Biochemist: The target is an unannotated protein from an Actinomycetota bacterium, possibly one domain of it: MLASERMIIVEKIVRRVEKEGISLENLVIDPLAMPVGADPENVKHTLETIYQVREKYGLNMSLGASNVSFGLPSRHSLNAAFMPMAMAMGLTSAIMDCRTPEVVTSVRASDLLLGTDAWGGNWISNFRAAKG

The starting minibinder is: VPKVIELDEDDPDIARLTDDDDDDDDNVLYIFFFPPAVANESGLPLSELIRQGRPIIFISIDDVDDDFDLSDFVVSIRSSS

Computed backbone of the complex, before any changes:
């Protein structure tokens, strides 16, 4: 499904929420993370959708982060590479197993590199805790 | 079947996501809220809206047809404390 096709559906959702008098801040959109193993273009479509939802509506978003790597080896590495890309495009949350260190580290690194963990306070604190 | 969000007592950025009647630890998923997850109009983090008990509409692009009903996608909020 192309990002443009997904955005038609997002507009339908937004219009329905507004018609009901509900604030868009209460809305969380799942833009669909689809397996790259099923179609090499799937992740690019997801990333483009995330970007367009942020730019047009500024909505909070969440997705199943592990879905992108289904059926492929080394899933944790693939998921960990996906998270920075999605966060850079505007993803605001993810459904994931927080016991997966490689993915959690990738998210925290992305927070630092995107400027949210200013001066790296959280990054440094997590490094020191892990050395213990 | 409505989803339930249960806030982590010790970590403001993590919430447990469960189905109503599925209480098995092996089936537990977590939502990780990134620090820039910010409510557009109030300026509050999404995790803070959840902490305040506001209803959250969690809807996938796959769930929408011509007659979808928003009430089907309202997520229940539960405090673990």
């Amino acid at each position: 499904m192309l990002a443009s096709e997904r955005m038609i559906i997002v507009e339908k959702i937004v219009r329905r929420v507004e018609k009901e008098g509900i604030s868009l801040e209460n809305l969380v959109i799942d833009p669909l993370a689809m397996p790259v193993g099923a179609d090499p273009e799937n992740v690019k479509h997801t990333l483009e959708t995330i970007y367009q939802v942020r730019e047009k509506y500024g909505l909070n978003m969440s997705l199943g982060a592990s879905n992108v790597s289904f059926g492929l080896p080394s899933r944790h590495s693939l998921n960990a590479a996906f998270m920075p890309m999605a966060m850079a495009m505007g993803l605001t949350s993810a459904i994931m197993d927080c016991r997966t260190p490689e993915v959690v580290t990738s998210v925290r690194a992305s927070d630092l590199l995107l400027g949210t963990d200013a001066w790296g306070g959280n990054w440094i604190s997590n490094f020191r805790a892990a050395k213990g | 079947v409505p989803k339930v969000i249960e806030l982590d007592e010790d970590d403001p950025d993590i919430a447990r996501l469960t189905d109503d009647d599925d209480d098995d630890d092996d089936n537990v998923l977590y939502i990780f809220f990134f620090p820039p997850a910010v409510a557009n109009e109030s300026g509050l983090p999404l995790s803070e809206l959840i902490r305040q008990g506001r209803p959250i509409i969690f809807i996938s692009i796959d769930d929408v047809d011509d007659d979808f009903d928003l009430s089907d996608f309202v997520v229940s909020i539960r405090s673990s404390s």

Structural biologist: All the structures here are predicted, and the binding outcomes are computed from them rather than measured.

Biochemist: Do L29I and I31L give this binder better affinity than it starts with?

Structural biologist: No, predicted affinity is about equal. On the binder's third strand, Ile29 keeps leucine's contact with target Ile95, while residue 31 switches from target Ser93 to Ile95. Both stay hydrophobic and similar in size, which may explain the tolerance. The start remains the parent sequence, the best so far, on which each trial builds.

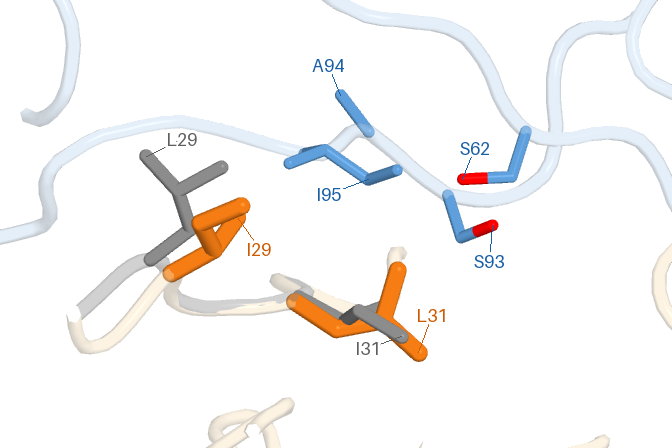
I31L and L29I near target Ser93 and Ile95, with old side chains gray, new ones orange and target residues blue. Each close-up shows one of several predicted models, with close polar atoms joined by dashes; the text counts only contacts that most of the models share.

Biochemist: Does binding survive F32L, S42G and I57L intact?

Structural biologist: Yes, it is predicted to. Binder residue 32 keeps its backbone hydrogen bond to target Ala94, and residue 57, on the fourth strand, stays paired with target Asn26 and Val28. Leucine seems an adequate hydrophobic substitute at both. Gly42 gives up serine's hydrogen bonds to target Glu25, with no evident net cost. The parent sequence stays.

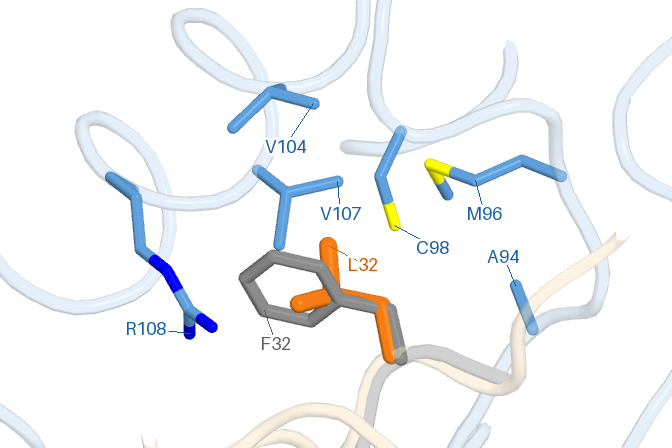
F32L beside target Ala94, Met96 and Val107.

Biochemist: What consequence do I59H and L70D have for binding?

Structural biologist: Predicted binding becomes much weaker. In the parent sequence, Ile59 rests against target Ile13, and Leu70 against target Arg16, Val17 and Glu20. The variant cannot be placed reliably, so its contacts are unknown. Polar groups probably suit this partly hydrophobic helix face poorly, and Glu20 could repel the aspartate.

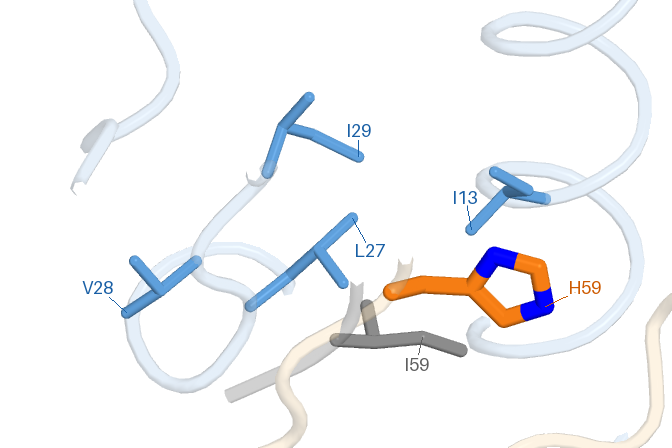
I59H with target Ile13, Leu27 and Val28.

Biochemist: Would you expect A37R, F58L and I59L to help engage the target?

Structural biologist: No, modelled engagement seems unaffected. Binder Leu59 preserves the backbone pairing and the contact with target Ile13, while Leu58 keeps target Val28 but leaves Ser62. Unlike alanine, binder Arg37 reaches target Arg54, though their like charges may cancel any benefit.

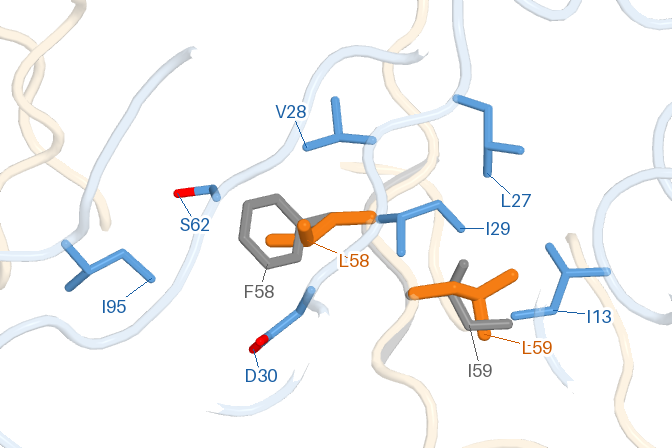
I59L and F58L near target Ile13, Val28 and Ser62.

Biochemist: Is L29M with S60D an upgrade over the parent sequence?

Structural biologist: No, it's a predicted sideways move. Binder Met29 still meets target Ile95. Asp60 lies against target Asp30 as serine does, and the neighboring negative charges bring no clear overall penalty.

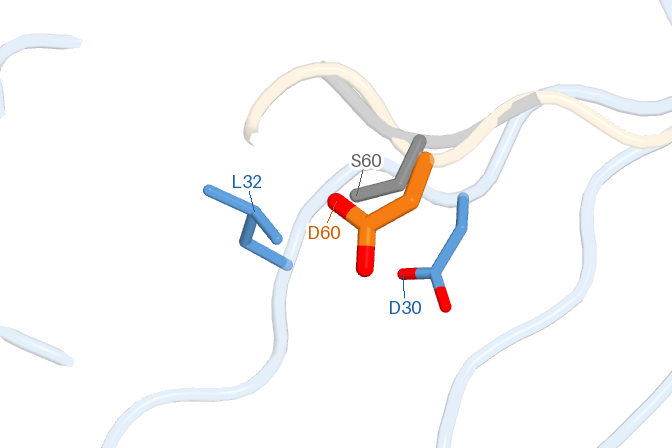
S60D beside target Asp30 and Leu32.

Biochemist: Do I14P, F32Y and I56K give better affinity?

Structural biologist: No, predicted affinity is poorer. Binder Phe32 bonds to the backbone of target Ala94 and nestles among Met96, Cys98 and Val107, whereas Tyr32 only grazes target Thr92. Its hydroxyl may be unwelcome in that nonpolar patch. However, Pro14 also loses target Cys98, so the blame is uncertain. Lys56 stays against target Asn26.

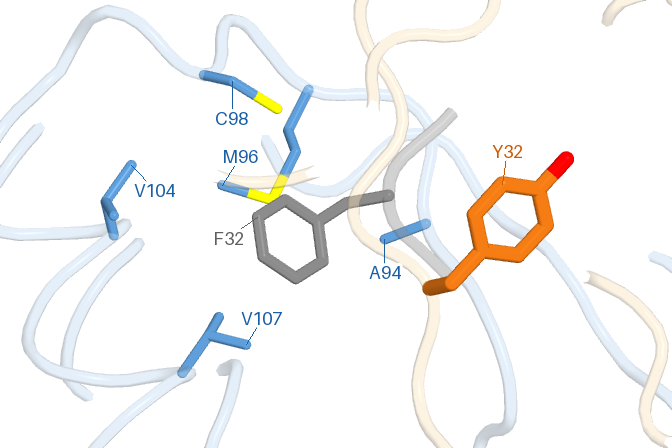
F32Y with target Met96, Cys98 and Val107.

Biochemist: Does binding hold up under P35Q, P36L and S60N?

Structural biologist: Yes, and it is predicted to improve, so this becomes the parent sequence. In the loop after the binder's third strand, Pro36 only brushes target Thr116, but Leu36 settles against Gly90, Thr92 and Thr116. Binder Gln35 adds a backbone hydrogen bond to target Asp111, and Asn60 gains a hydrogen bond to target Asp30. Both the fuller packing and the new bonds could contribute.

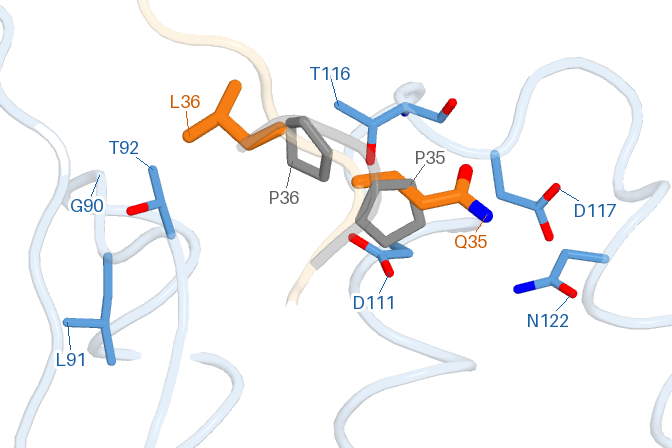
P36L and P35Q near target Thr92, Asp111 and Thr116.

Biochemist: What do F33Q and N60W do to binding?

Structural biologist: It becomes far weaker in the prediction. Binder Gln33 gains a hydrogen bond to the backbone of target Thr92, and Trp60 keeps the bond to target Asp30 while adding Leu32, so local contacts don't explain the drop. Elsewhere, binder Ile14, Ile31 and Phe32 lose contacts, perhaps reflecting a disturbed fit.

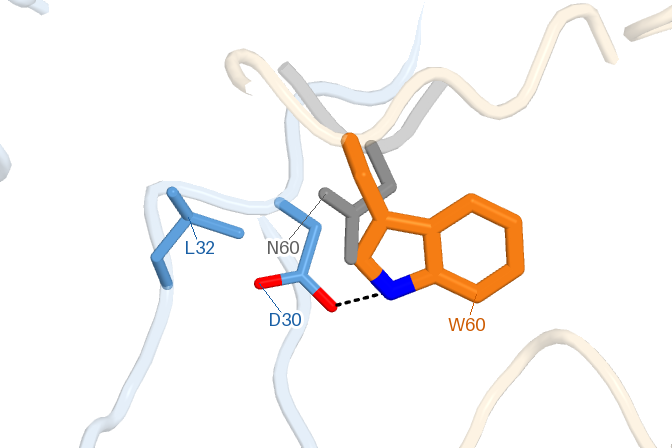
N60W beside target Asp30 and Leu32.

Biochemist: Should A39L, E41K and L70R help engagement?

Structural biologist: No, they are expected to hinder it greatly. Binder Arg70 forms a salt bridge with target Glu20 but forfeits leucine's packing against Arg16 and Val17, plausibly a poor exchange. In another binder loop, Lys41 loses the backbone hydrogen bond to target Glu25 and Leu39 finds no lasting partner, so position 70 may not act alone.

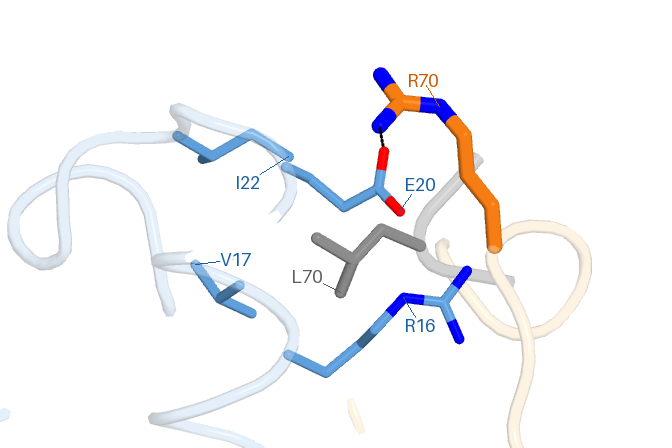
L70R with target Arg16, Val17 and Glu20.

Biochemist: Are I31W, V38A and F58M an upgrade?

Structural biologist: No, a predicted downgrade. Binder Trp31 goes from simply touching target Ser93 to hydrogen bonding with it and Ser62. Meanwhile Ala38 loses target Gly58, and Met58 loses target Ser62. The lost packing, or the strain of fitting a bulky ring, may outweigh the new bonds.

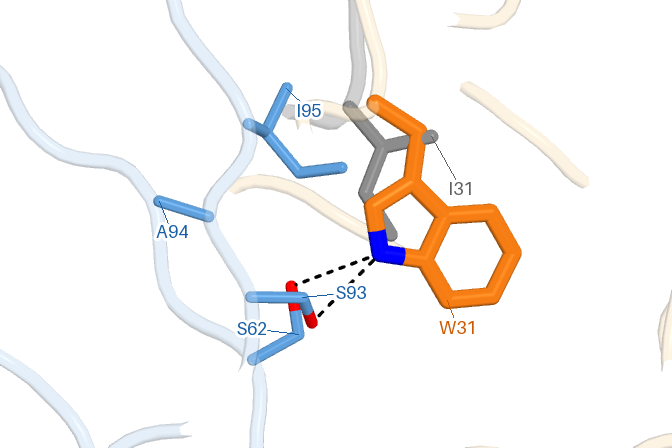
I31W near target Ser62, Ser93 and Ile95.

Biochemist: Do Y30M and P55N improve on the parent sequence's affinity?

Structural biologist: No, computed affinity is poorer. Binder Met30 retains tyrosine's backbone pairing with target Met96 and its contact with Cys98. Asn55, though, loses the backbone hydrogen bond to target Asn26. Proline's rigidity may help position the entry to the binder's fourth strand, but this trial doesn't isolate it.

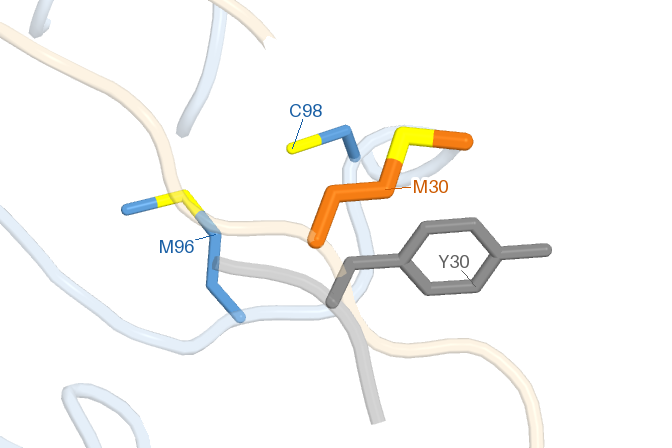
Y30M beside target Met96 and Cys98.

Biochemist: Does binding come through Y30V and F34V intact?

Structural biologist: No, it weakens in the model, and the binder shifts. Its Phe34 normally sits among target Met83, Met87, Leu91 and Val107, while Val34 ends up by target Ala94 and Met96. Val30 loses its backbone pairing with target Met96. Valine is probably too small to anchor the strand as the ring does.

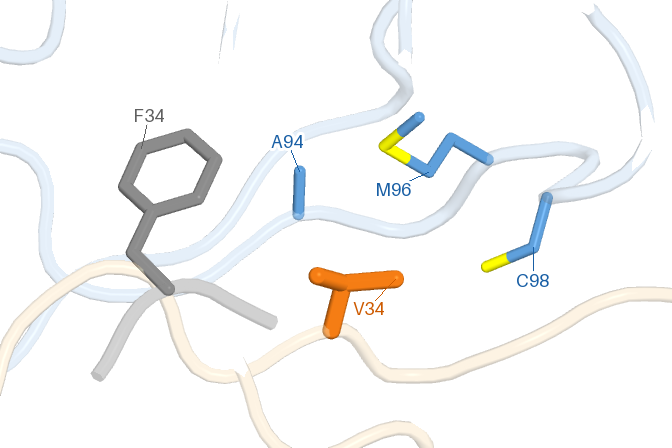
F34V near target Ala94 and Met96, with the old binder laid onto the new pose.

Biochemist: How do I57F and V64F affect binding?

Structural biologist: Predicted binding becomes weaker. Binder Phe57 keeps its backbone bonds but loses isoleucine's contact with target Leu27. In the following loop, Phe64 adds target Lys12 to Ile9 and Ile13, while binder Phe68 loses that same Ile13. The extra rings may crowd a surface better served by smaller side chains.

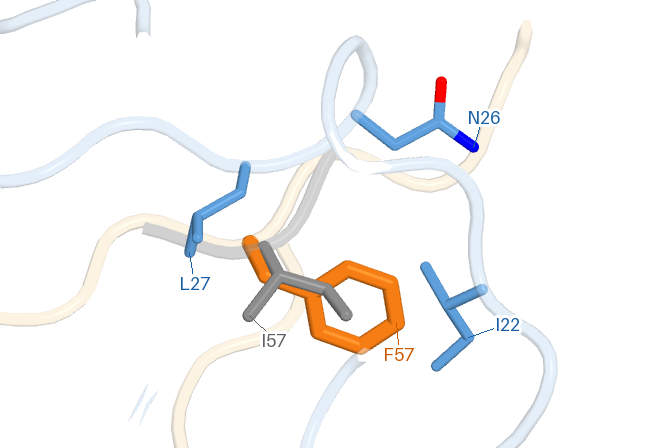
I57F with target Ile22, Asn26 and Leu27.

Biochemist: Would you expect P45T, F58L and S79P to help?

Structural biologist: Yes, they are predicted to help, and all three enter the parent sequence. The contacts don't show why. Binder Leu58 keeps target Val28 and loses Ser62, and loop positions 45 and 79 have no stable target contact before or after. F58L also appears in an earlier neutral trial, so an indirect effect of the loops is possible.

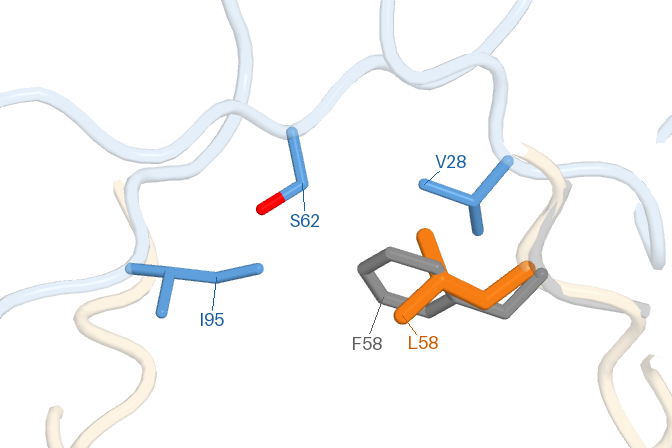
F58L near target Val28, Ser62 and Ile95.

Biochemist: Is the combination of F33L, F34Q and N60K an upgrade?

Structural biologist: No, it's a downgrade in the prediction. The binder slips so that Leu33 takes over Phe34's site by target Met83, Met87 and Leu91, leaving Gln34 skimming target Thr116. That suggests the site prefers a hydrophobic occupant. Binder Lys60 also loses asparagine's hydrogen bond to target Asp30, despite its complementary charge.

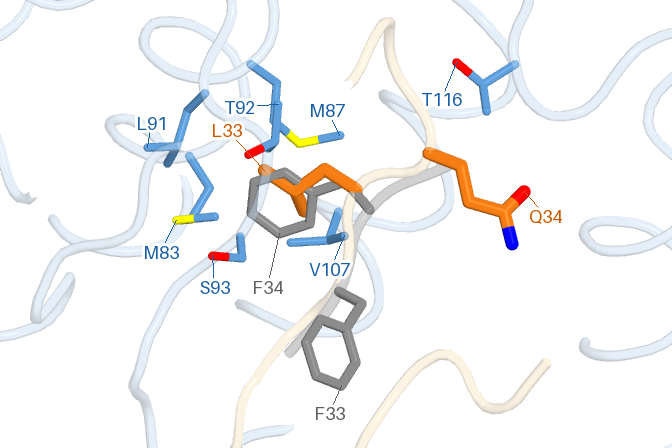
F34Q and F33L with target Met83, Met87, Leu91 and Thr116.

Biochemist: Do F34Y, L36I and I59M give better affinity?

Structural biologist: No, modelled affinity is poorer. Binder Tyr34 leaves the hydrophobic site for target Asp111, perhaps because burying its hydroxyl is costly, and Ile36 loses leucine's hold on target Gly90, Thr92 and Thr116. Met59 keeps its backbone bonds and target Ile13, making the loop changes the likelier cause.

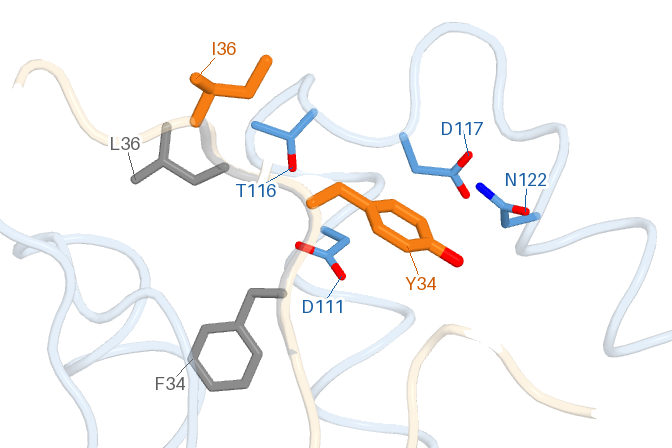
F34Y and L36I near target Asp111 and Thr116, with the old binder laid onto the new pose.

Biochemist: Does binding survive Y30F, I57L and F68Y intact?

Structural biologist: No, it is predicted to weaken sharply, with the binder repositioned. Its Phe30 loses the backbone pairing with target Met96, and Tyr68 keeps target Arg16 but loses Ile13. Leu57 retains its contacts and adds target Val17, as in its earlier neutral trial, so suspicion falls on the aromatic changes.

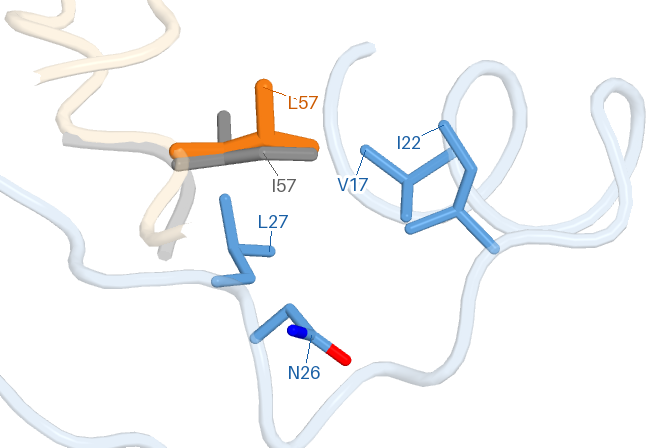
I57L beside target Val17, Ile22 and Leu27.

Biochemist: What consequence do T18R and F32M have?

Structural biologist: Predicted binding becomes stronger, and both join the parent sequence. Like phenylalanine, binder Met32 pairs with the backbone of target Ala94 and touches Met96, Val104, Val107 and Arg108. Position 18, on the binder's second strand, has no persistent target contact either way. Flexible methionine may fit more comfortably, but the unchanged contacts leave the gain unexplained.

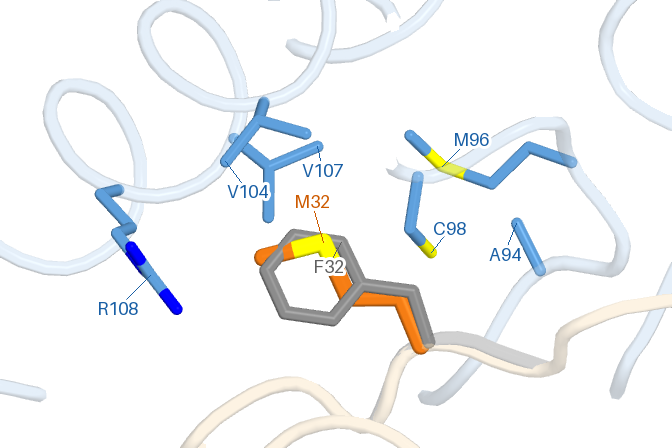
F32M with target Met96, Val104, Val107 and Arg108.

Biochemist: Which design is best overall?

Structural biologist: The one carrying T18R, F32M, P35Q, P36L, P45T, F58L, S60N and S79P, which is predicted to bind far better than the start: VPKVIELDEDDPDIARLRDDDDDDDDNVLYIMFFQLAVANESGLTLSELIRQGRPIILINIDDVDDDFDLSDFVVSIRPSS

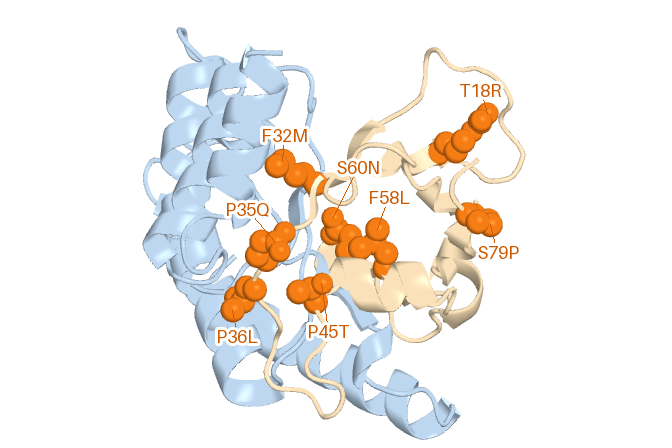
The whole final complex, with the target pale blue, the binder pale orange and side chains that differ from the start as orange spheres.

Biochemist: What does this target want from a binder?

Structural biologist: The predictions favor backbone pairing along two stretches: binder residues 30, 32 and 34 with target Met96, Ala94 and Thr92, and binder residues 57, 59 and 61 with target Asn26, Val28 and Asp30. Side-chain preferences are inferences, since every trial combines changes.

Along the binder's first stretch, they favor keeping Tyr30, placing methionine or another nonpolar residue at 32, and anchoring with Phe34, followed by Gln35 and Leu36. Along the second, they favor isoleucine or leucine at 57 and 59, leucine or phenylalanine at 58, and a compact polar residue such as asparagine at 60. Binder Ile61, Val64, Phe68 and Leu70 then give the adjoining target helix a hydrophobic cover.

The predictions disfavor designs with tyrosine at binder position 32, a small or polar residue at 34, histidine at 59, charge at 70, or bulky rings at 31, 57, 60 and 64. A new hydrogen bond or salt bridge is no assurance of better predicted binding when existing packing is lost.